Mutating a minibinder against a clostridial HPt domain

The target was an HPt domain-containing protein from Clostridium, or possibly one domain of it. HPt domains pass phosphoryl groups along signalling relays.

Target sequence: MNITEKDLVVEVKEKYRDLVPIFLNARLSDVEKLEVAVEFSDFETVGLIGHSIHGAGGSYGFQFASKLGEELEAAAARENSTEIIAIINSLREYLASVKVTYID

Starting binder, 89 residues: SEKEVLKAINEVDKLLKEYAEKVGEEYPLKGDLTKEELVGVMKQMVKDSKNPEFAKALGEKVKAFEAGEDPLEVLESAKKMLKEFIAKQ

The predicted pose of the binder on its target:
Amino acid sequence: MNITEKDLVVEVKEKYRDLVPIFLNARLSDVEKLEVAVEFSDFETVGLIGHSIHGAGGSYGFQFASKLGEELEAAAARENSTEIIAIINSLREYLASVKVTYID
Amino acid sequence: SEKEVLKAINEVDKLLKEYAEKVGEEYPLKGDLTKEELVGVMKQMVKDSKNPEFAKALGEKVKAFEAGEDPLEVLESAKKMLKEFIAKQ
């Protein structure tokens, strides 16, 4: 999945500023769990984490993260480790690159 | 157990959403929350609440979490408190 410049900017209300690092840290923890799960071919766990990322990403408009979560679910259902690894790498890159702009 | 804590997190999350909806306040984060995310949501609701009694009661649950009290006991206490506030609406 290709990350566009538009995907890297997320607008979040200023009053929710303190929640953003908590959200992003939880997603980084998910990446680490995903790396372990795919290493052991635990596709059920990959699918569950993918579902969780899909829901959580949608909450604050992290739409690219939400889309990657949905893709993880699909790749887990196909038991496609190569696809899963590529999606994990995209998610890690996204979390390292995403820029949050705070609005009123 | 860990499973019981996760279930209780989801129940408190649901009740926080229900309260916010009834009082016309936004709910900051949706989905399956970690404990840390739930505490963050609770802190945000304390700041945003227009009801001082609710803010105080919810703040006490946040304080209990941060003091390291048993998460399941705090979550069950929060459920009871939230049901009472919802019933008053």

The site combined helical target residues (L19, I22, F23, A26, R27, S52, G55, A56, G58) with the strand residue K13 and the loop residues K15, Y16, S59 and Y60. The binder met it with a loop and its second helix. All structures and effects on binding were computed, not measured. Each round mutated the best design so far, called the template.

Round 1. E26K+Q44V, written E26→K + Q44→V, altered two binder contacts. Loop residue E26 had formed salt bridges with target K13 and K15 and a hydrogen bond to Y16, while Q44, in helix 2, touched Y16 and L19 and hydrogen-bonded to the K15 backbone. Relative to the template, the pair was predicted to disfavor complex formation. No reliable binding mode emerged. A lysine facing lysines was a plausible cause, although the valine could have contributed.

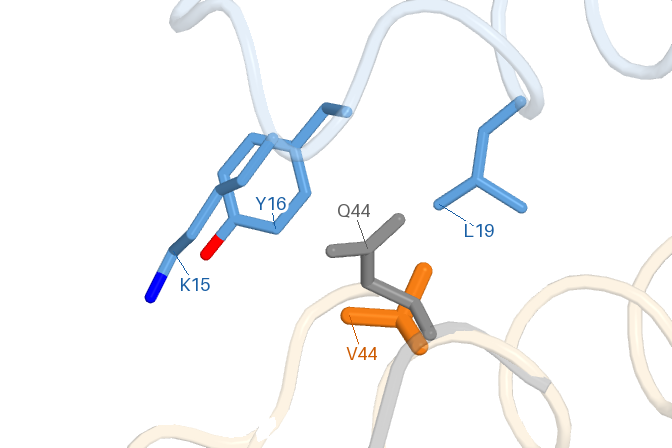
Q44→V beside target K15, Y16 and L19, with the old side chain gray, the new one orange and target residues blue. Here and below, any dashes link polar atoms that lie close in one sampled model; the text counts only contacts that most of the models share.

Round 2. T34→L replaced a binder loop residue that only grazed target A26. The variant performed far worse than the template in the prediction, and its placement was uncertain. The slight original contact did not explain this; threonine may have supported the turn into helix 2.

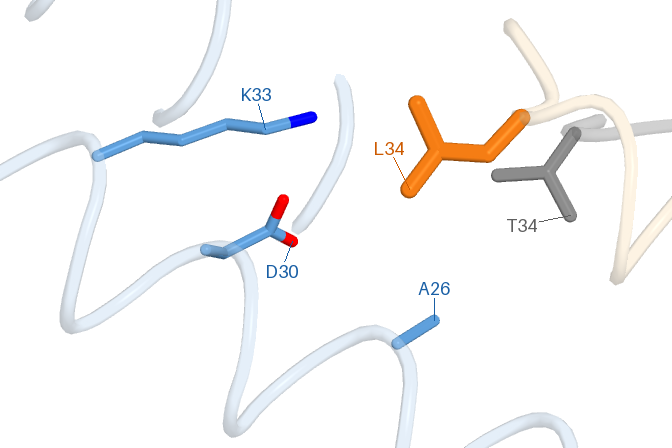
T34→L with target A26, D30 and K33.

Round 3. N10→K changed a position in binder helix 1 with no persistent target contact. With this mutation, the complex was predicted to be tighter. The lysine also stayed clear of the target, so any benefit was presumably indirect, perhaps through its greater helix propensity. K10 entered the template.

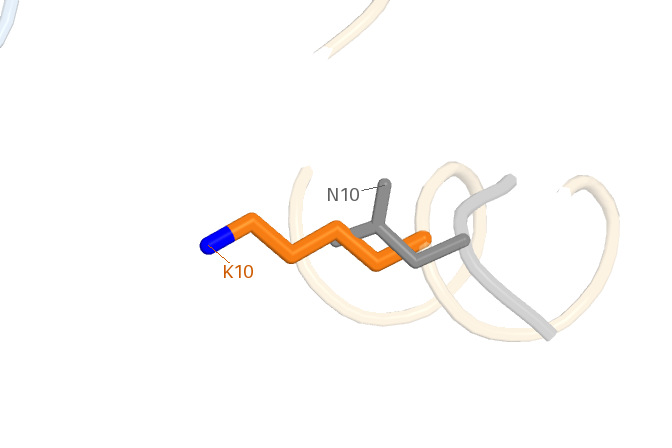
N10→K, with no target residue near enough to draw.

Round 4. P28→F replaced the binder loop proline that rested on target Y16 and L19. It appeared to disfavor the modelled complex. Phenylalanine kept Y16 and made a backbone hydrogen bond to S59, but lost L19, and binder E26 stopped packing on Y16. Proline's compact, rigid ring may have held the loop in a better shape.

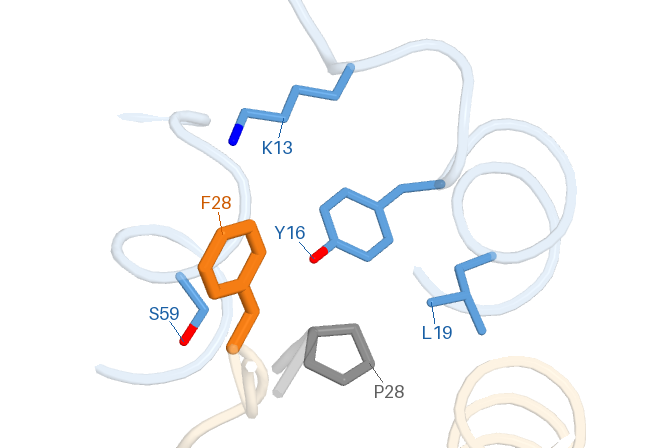
P28→F with target K13, Y16, L19 and S59.

Round 5. Q44→R + K56→S changed the binder glutamine lying against target K15, Y16 and L19, along with a helix 3 lysine that had no regular contact. The variant's predicted performance fell far below the template's, and no dependable pose was found. Arginine may have been unwelcome near K15, but its effect could not be separated from the serine's.

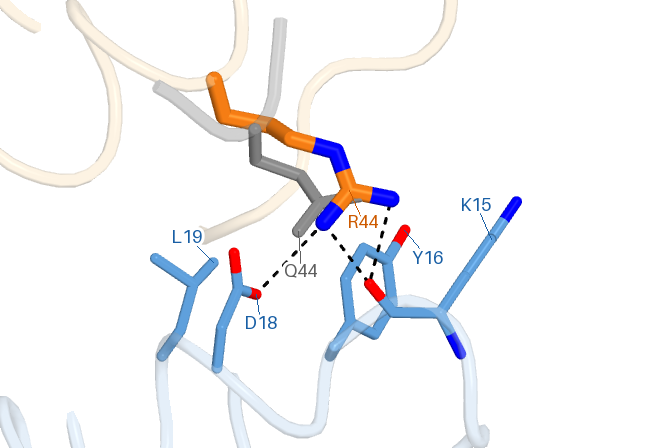
Q44→R with target K15, Y16, D18 and L19.

Round 6. E26→R + G31→L altered the binder loop, where E26 engaged target K13 and Y16 and G31 lightly touched G55. The complex was predicted to be much weaker and had no well-defined arrangement. Charge repulsion from K13, crowding at the former glycine, or both could have been responsible.

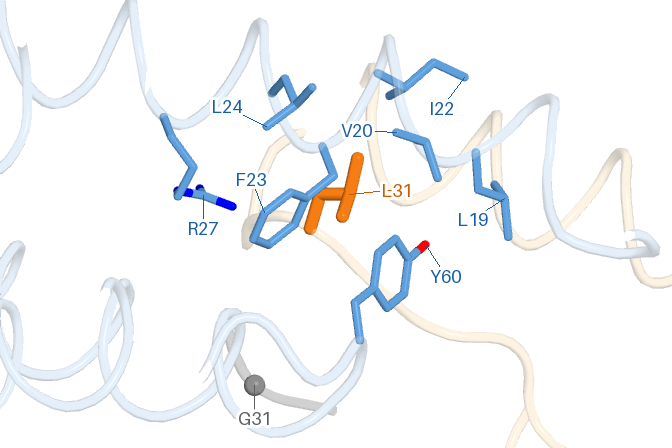
G31→L laid onto the earlier design's pose, with target L19, V20, I22, F23, L24, R27 and Y60.

Round 7. E37→K reversed a charge in binder helix 2, where the glutamate lay against target I22 and A26 and paired with R27. This was predicted to disfavor complex formation strongly, and the binder could not be placed with confidence. Lysine could offer similar aliphatic packing, so the likely cause was the exchange of attraction to R27 for repulsion.

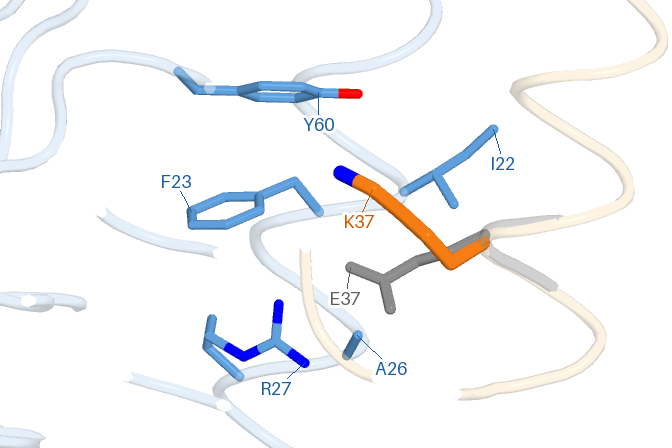
E37→K laid onto the earlier design's pose, with target I22, F23, A26, R27 and Y60.

Round 8. K30→L replaced a binder loop residue that made a backbone hydrogen bond to target S59. The variant was computed to perform far worse than the template. Leucine packed on Y60 and binder L29 reached S59, but the hydrogen bond disappeared, as did the contact of binder Q44 with target L19. The new packing apparently came at the expense of the loop's seating.

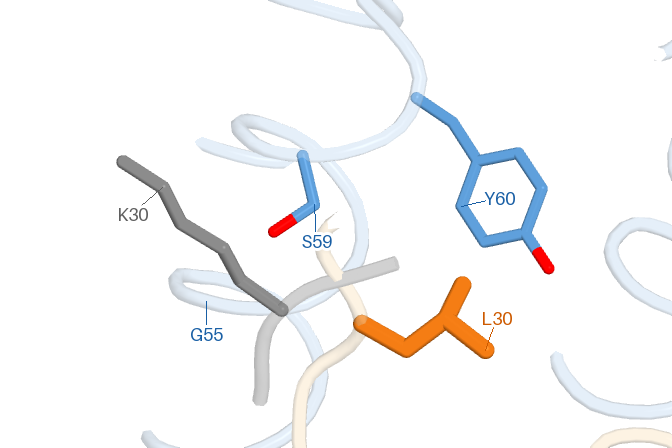
K30→L with target G55, S59 and Y60.

Round 9. D32→K + D48→S removed two binder acids: D32, in the loop, skimmed target S52, and D48, in helix 2, formed a salt bridge with K15. The modelled complex was much weaker, with no trustworthy pose. Losing the bridge and adding positive charge beside a partly basic site were both plausible causes.

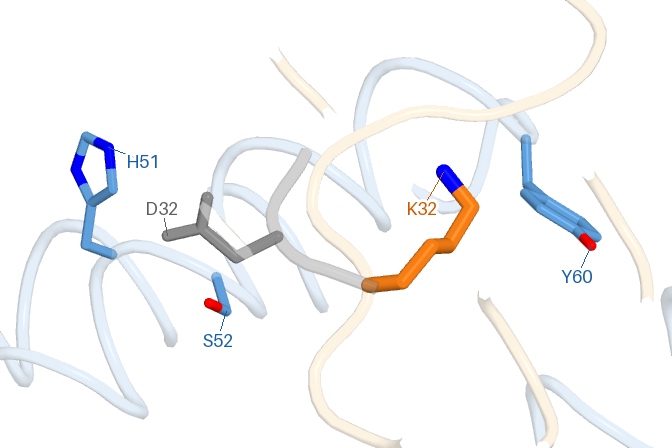
D32→K with target H51, S52 and Y60.

Round 10. T34→L was tried again, now in the binder carrying K10, at the same marginal contact with target A26. It was predicted to disfavor the complex heavily, and the pose was again unresolved. The agreement with round 2 suggested that a residue can matter while hardly touching the target.

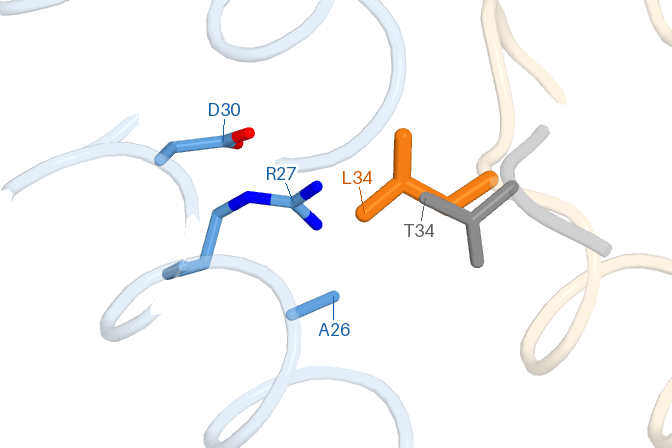
T34→L with target A26, R27 and D30.

Round 11. T34→Y + G40→F put aromatic rings at two lightly contacting binder positions, T34 by target A26 and G40, in helix 2, by L19 and I22. Predicted performance was far below the template's, and no convincing complex formed. Either ring may have been too large, since a glycine that scarcely touches a surface can be what lets a helix approach it.

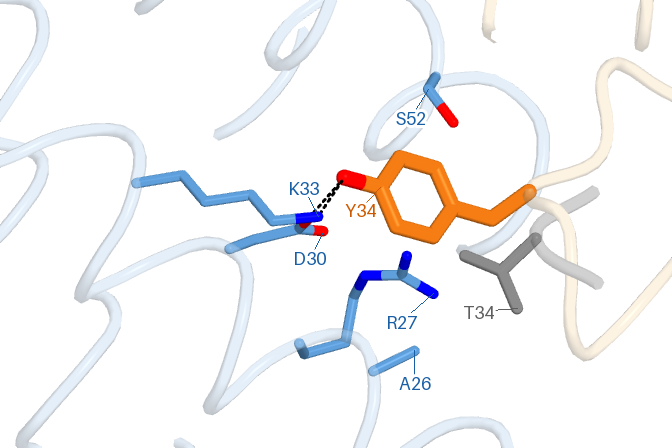
T34→Y with target A26, R27, D30, K33 and S52.

Round 12. K30→M placed an unbranched, nonpolar side chain at the binder position whose backbone bonded to target S59. The complex was predicted to be weaker, though the drop was smaller than with leucine. Methionine only brushed S59. Both substitutions lost the hydrogen bond, suggesting that lysine helped position the main chain.

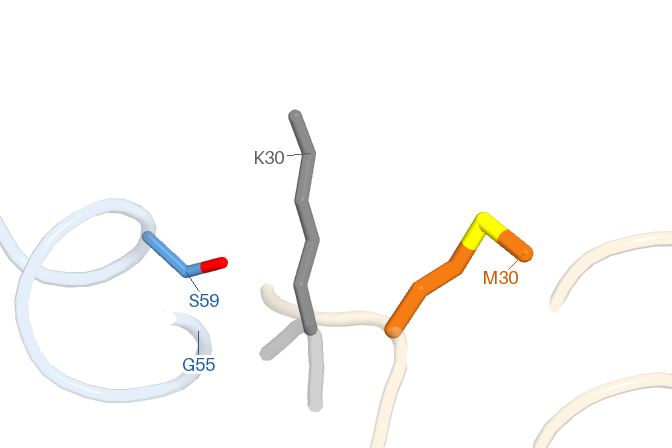
K30→M with target G55 and S59.

Round 13. L6→D introduced an acid into binder helix 1, at a position without lasting target contact. Relative to the template, it seemed to favor the modelled complex. The aspartate made no steady contact either, but binder L29 now packed on target F23. A subtle repositioning or the added negative charge may have helped, though the contacts did not show how. D6 was carried forward.

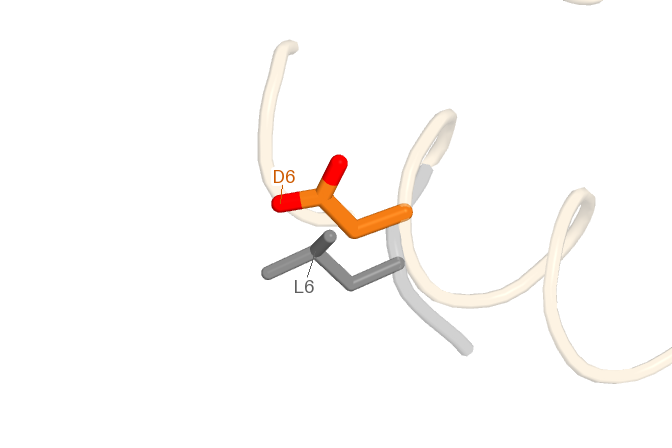
L6→D, with no target residue near enough to draw.

Round 14. L29→V + K47→E changed the binder loop leucine resting on target F23 and Y60, and the helix 2 lysine paired with D18. The variant was predicted to perform better than the template. Valine packed on S59 and Y60, while E47 had no stable partner. Binder P28 left L19 to pack on Y60, and its hydrogen bond to Y60 now joined the two backbones; binder Q44 lost its bond to K15. A closer fit of the loop may have outweighed the lost contacts, although neither mutation was tested alone. Both joined the template.

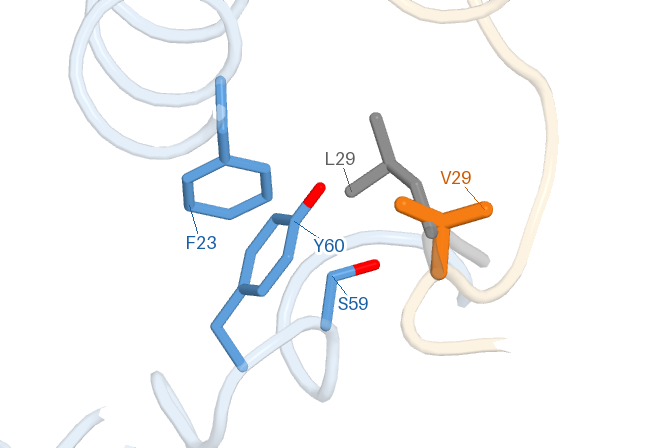
L29→V with target F23, S59 and Y60.

Round 15. K30→I + Q44→Y replaced binder K30, which now packed on target G58 as well as bonding to S59, and Q44, which rested on Y16. The predicted complex was much weaker. The pose shifted: isoleucine met I22, F23 and Y60 and made a backbone hydrogen bond to R27, while tyrosine covered Y16 and L19. Despite other new contacts, binder E26 traded its K13 salt bridge for one with K15, and P28 lost Y16 and its backbone pairing with Y60. The added hydrophobic contact apparently did not repay this disruption.

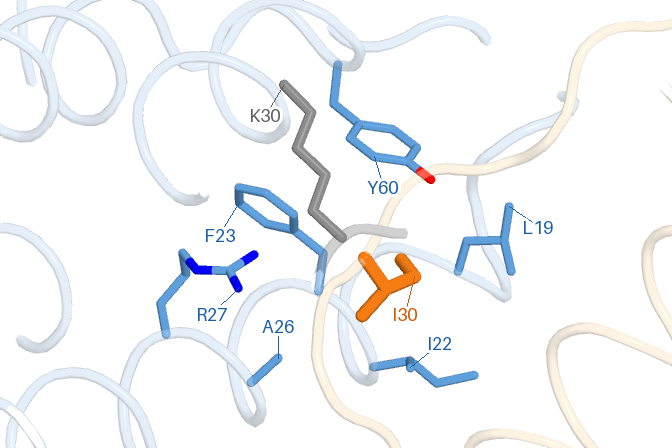
K30→I with target L19, I22, F23, A26, R27 and Y60, the old binder laid onto the new pose.

Round 16. G40→F + Q44→R enlarged two residues on one face of binder helix 2, where G40 grazed target L19 and Q44 touched Y16. The pair was computed to disfavor complex formation strongly, leaving the pose undetermined. Bulk may have pushed the helix away, or arginine may have repelled K15; neither mutation was ever examined singly.

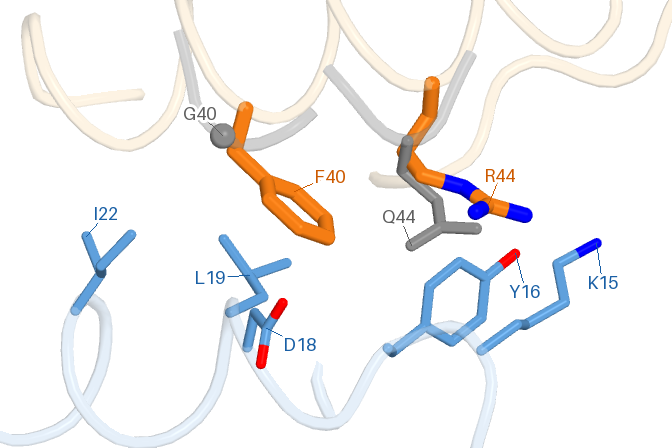
G40→F + Q44→R with target K15, Y16, D18, L19 and I22.

Round 17. P28→L + G31→Y altered the binder loop, where P28 packed on target Y16 and Y60 and paired with the Y60 backbone, and G31 lay lightly against G55 and A56. The variant performed far worse than the template in the model. Leucine kept the packing but not the hydrogen bond, and tyrosine spread over G55, A56, S59 and Y60. Binder E26 gained a salt bridge to K15, but E26, V29 and K30 lost their packing on Y16, Y60 and G58, respectively. Replacing proline and glycine together probably distorted the loop.

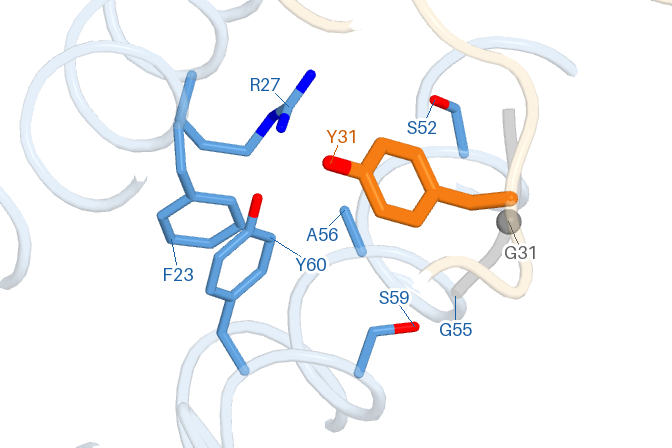
G31→Y with target F23, R27, S52, G55, A56, S59 and Y60.

Round 18. E26→I replaced the binder glutamate that packed on target K13 and Y16, with a salt bridge to the former and a hydrogen bond to the latter. The complex was predicted to be much weaker, and no credible pose remained. This single mutation suggested that avoiding a positive charge, as introduced in rounds 1 and 6, was not enough: the carboxylate itself seemed to be needed.

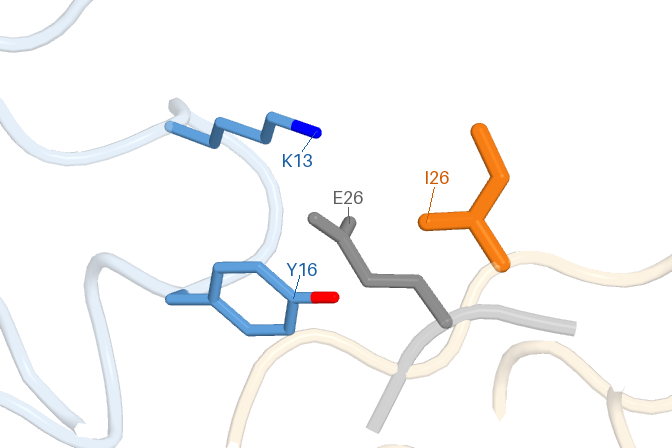
E26→I with target K13 and Y16.

The best design was the template from round 14, carrying L6→D + N10→K + L29→V + K47→E. It was predicted to bind far better than the starting design, with a confidently modelled interface.

Final sequence: SEKEVDKAIKEVDKLLKEYAEKVGEEYPVKGDLTKEELVGVMKQMVEDSKNPEFAKALGEKVKAFEAGEDPLEVLESAKKMLKEFIAKQ

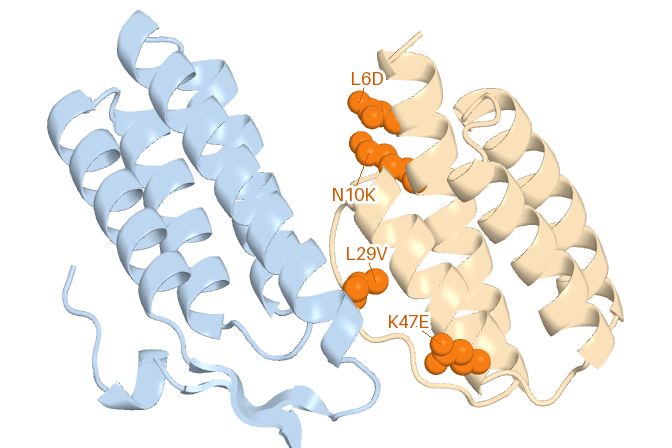
The whole final complex, with the target pale blue, the binder pale orange and side chains that differ from the start as orange spheres.

Against this target, the predictions favored acids facing the basic residues: binder E26 at target K13 and Y16, E37 at R27 with packing on I22 and A26, and, less certainly, D48 at K15. They also favored a closely fitted loop, with rigid P28 on Y16 and Y60, compact V29 on S59 and Y60, and K30 against G58 with its backbone bonded to S59. Binder Q44 remained on Y16, whereas the salt bridge to target D18 appeared dispensable, and changes at binder positions 6 and 10 helped from outside the interface.

The predictions argued against removing or reversing the charge of binder E26, reversing that of E37, making K30 hydrophobic, or enlarging P28 or T34. Bulk at G31 and G40 and replacements of Q44 also fared poorly, though only in paired mutations. Added hydrophobic contact was not favored where it cost the loop its backbone hydrogen bonds.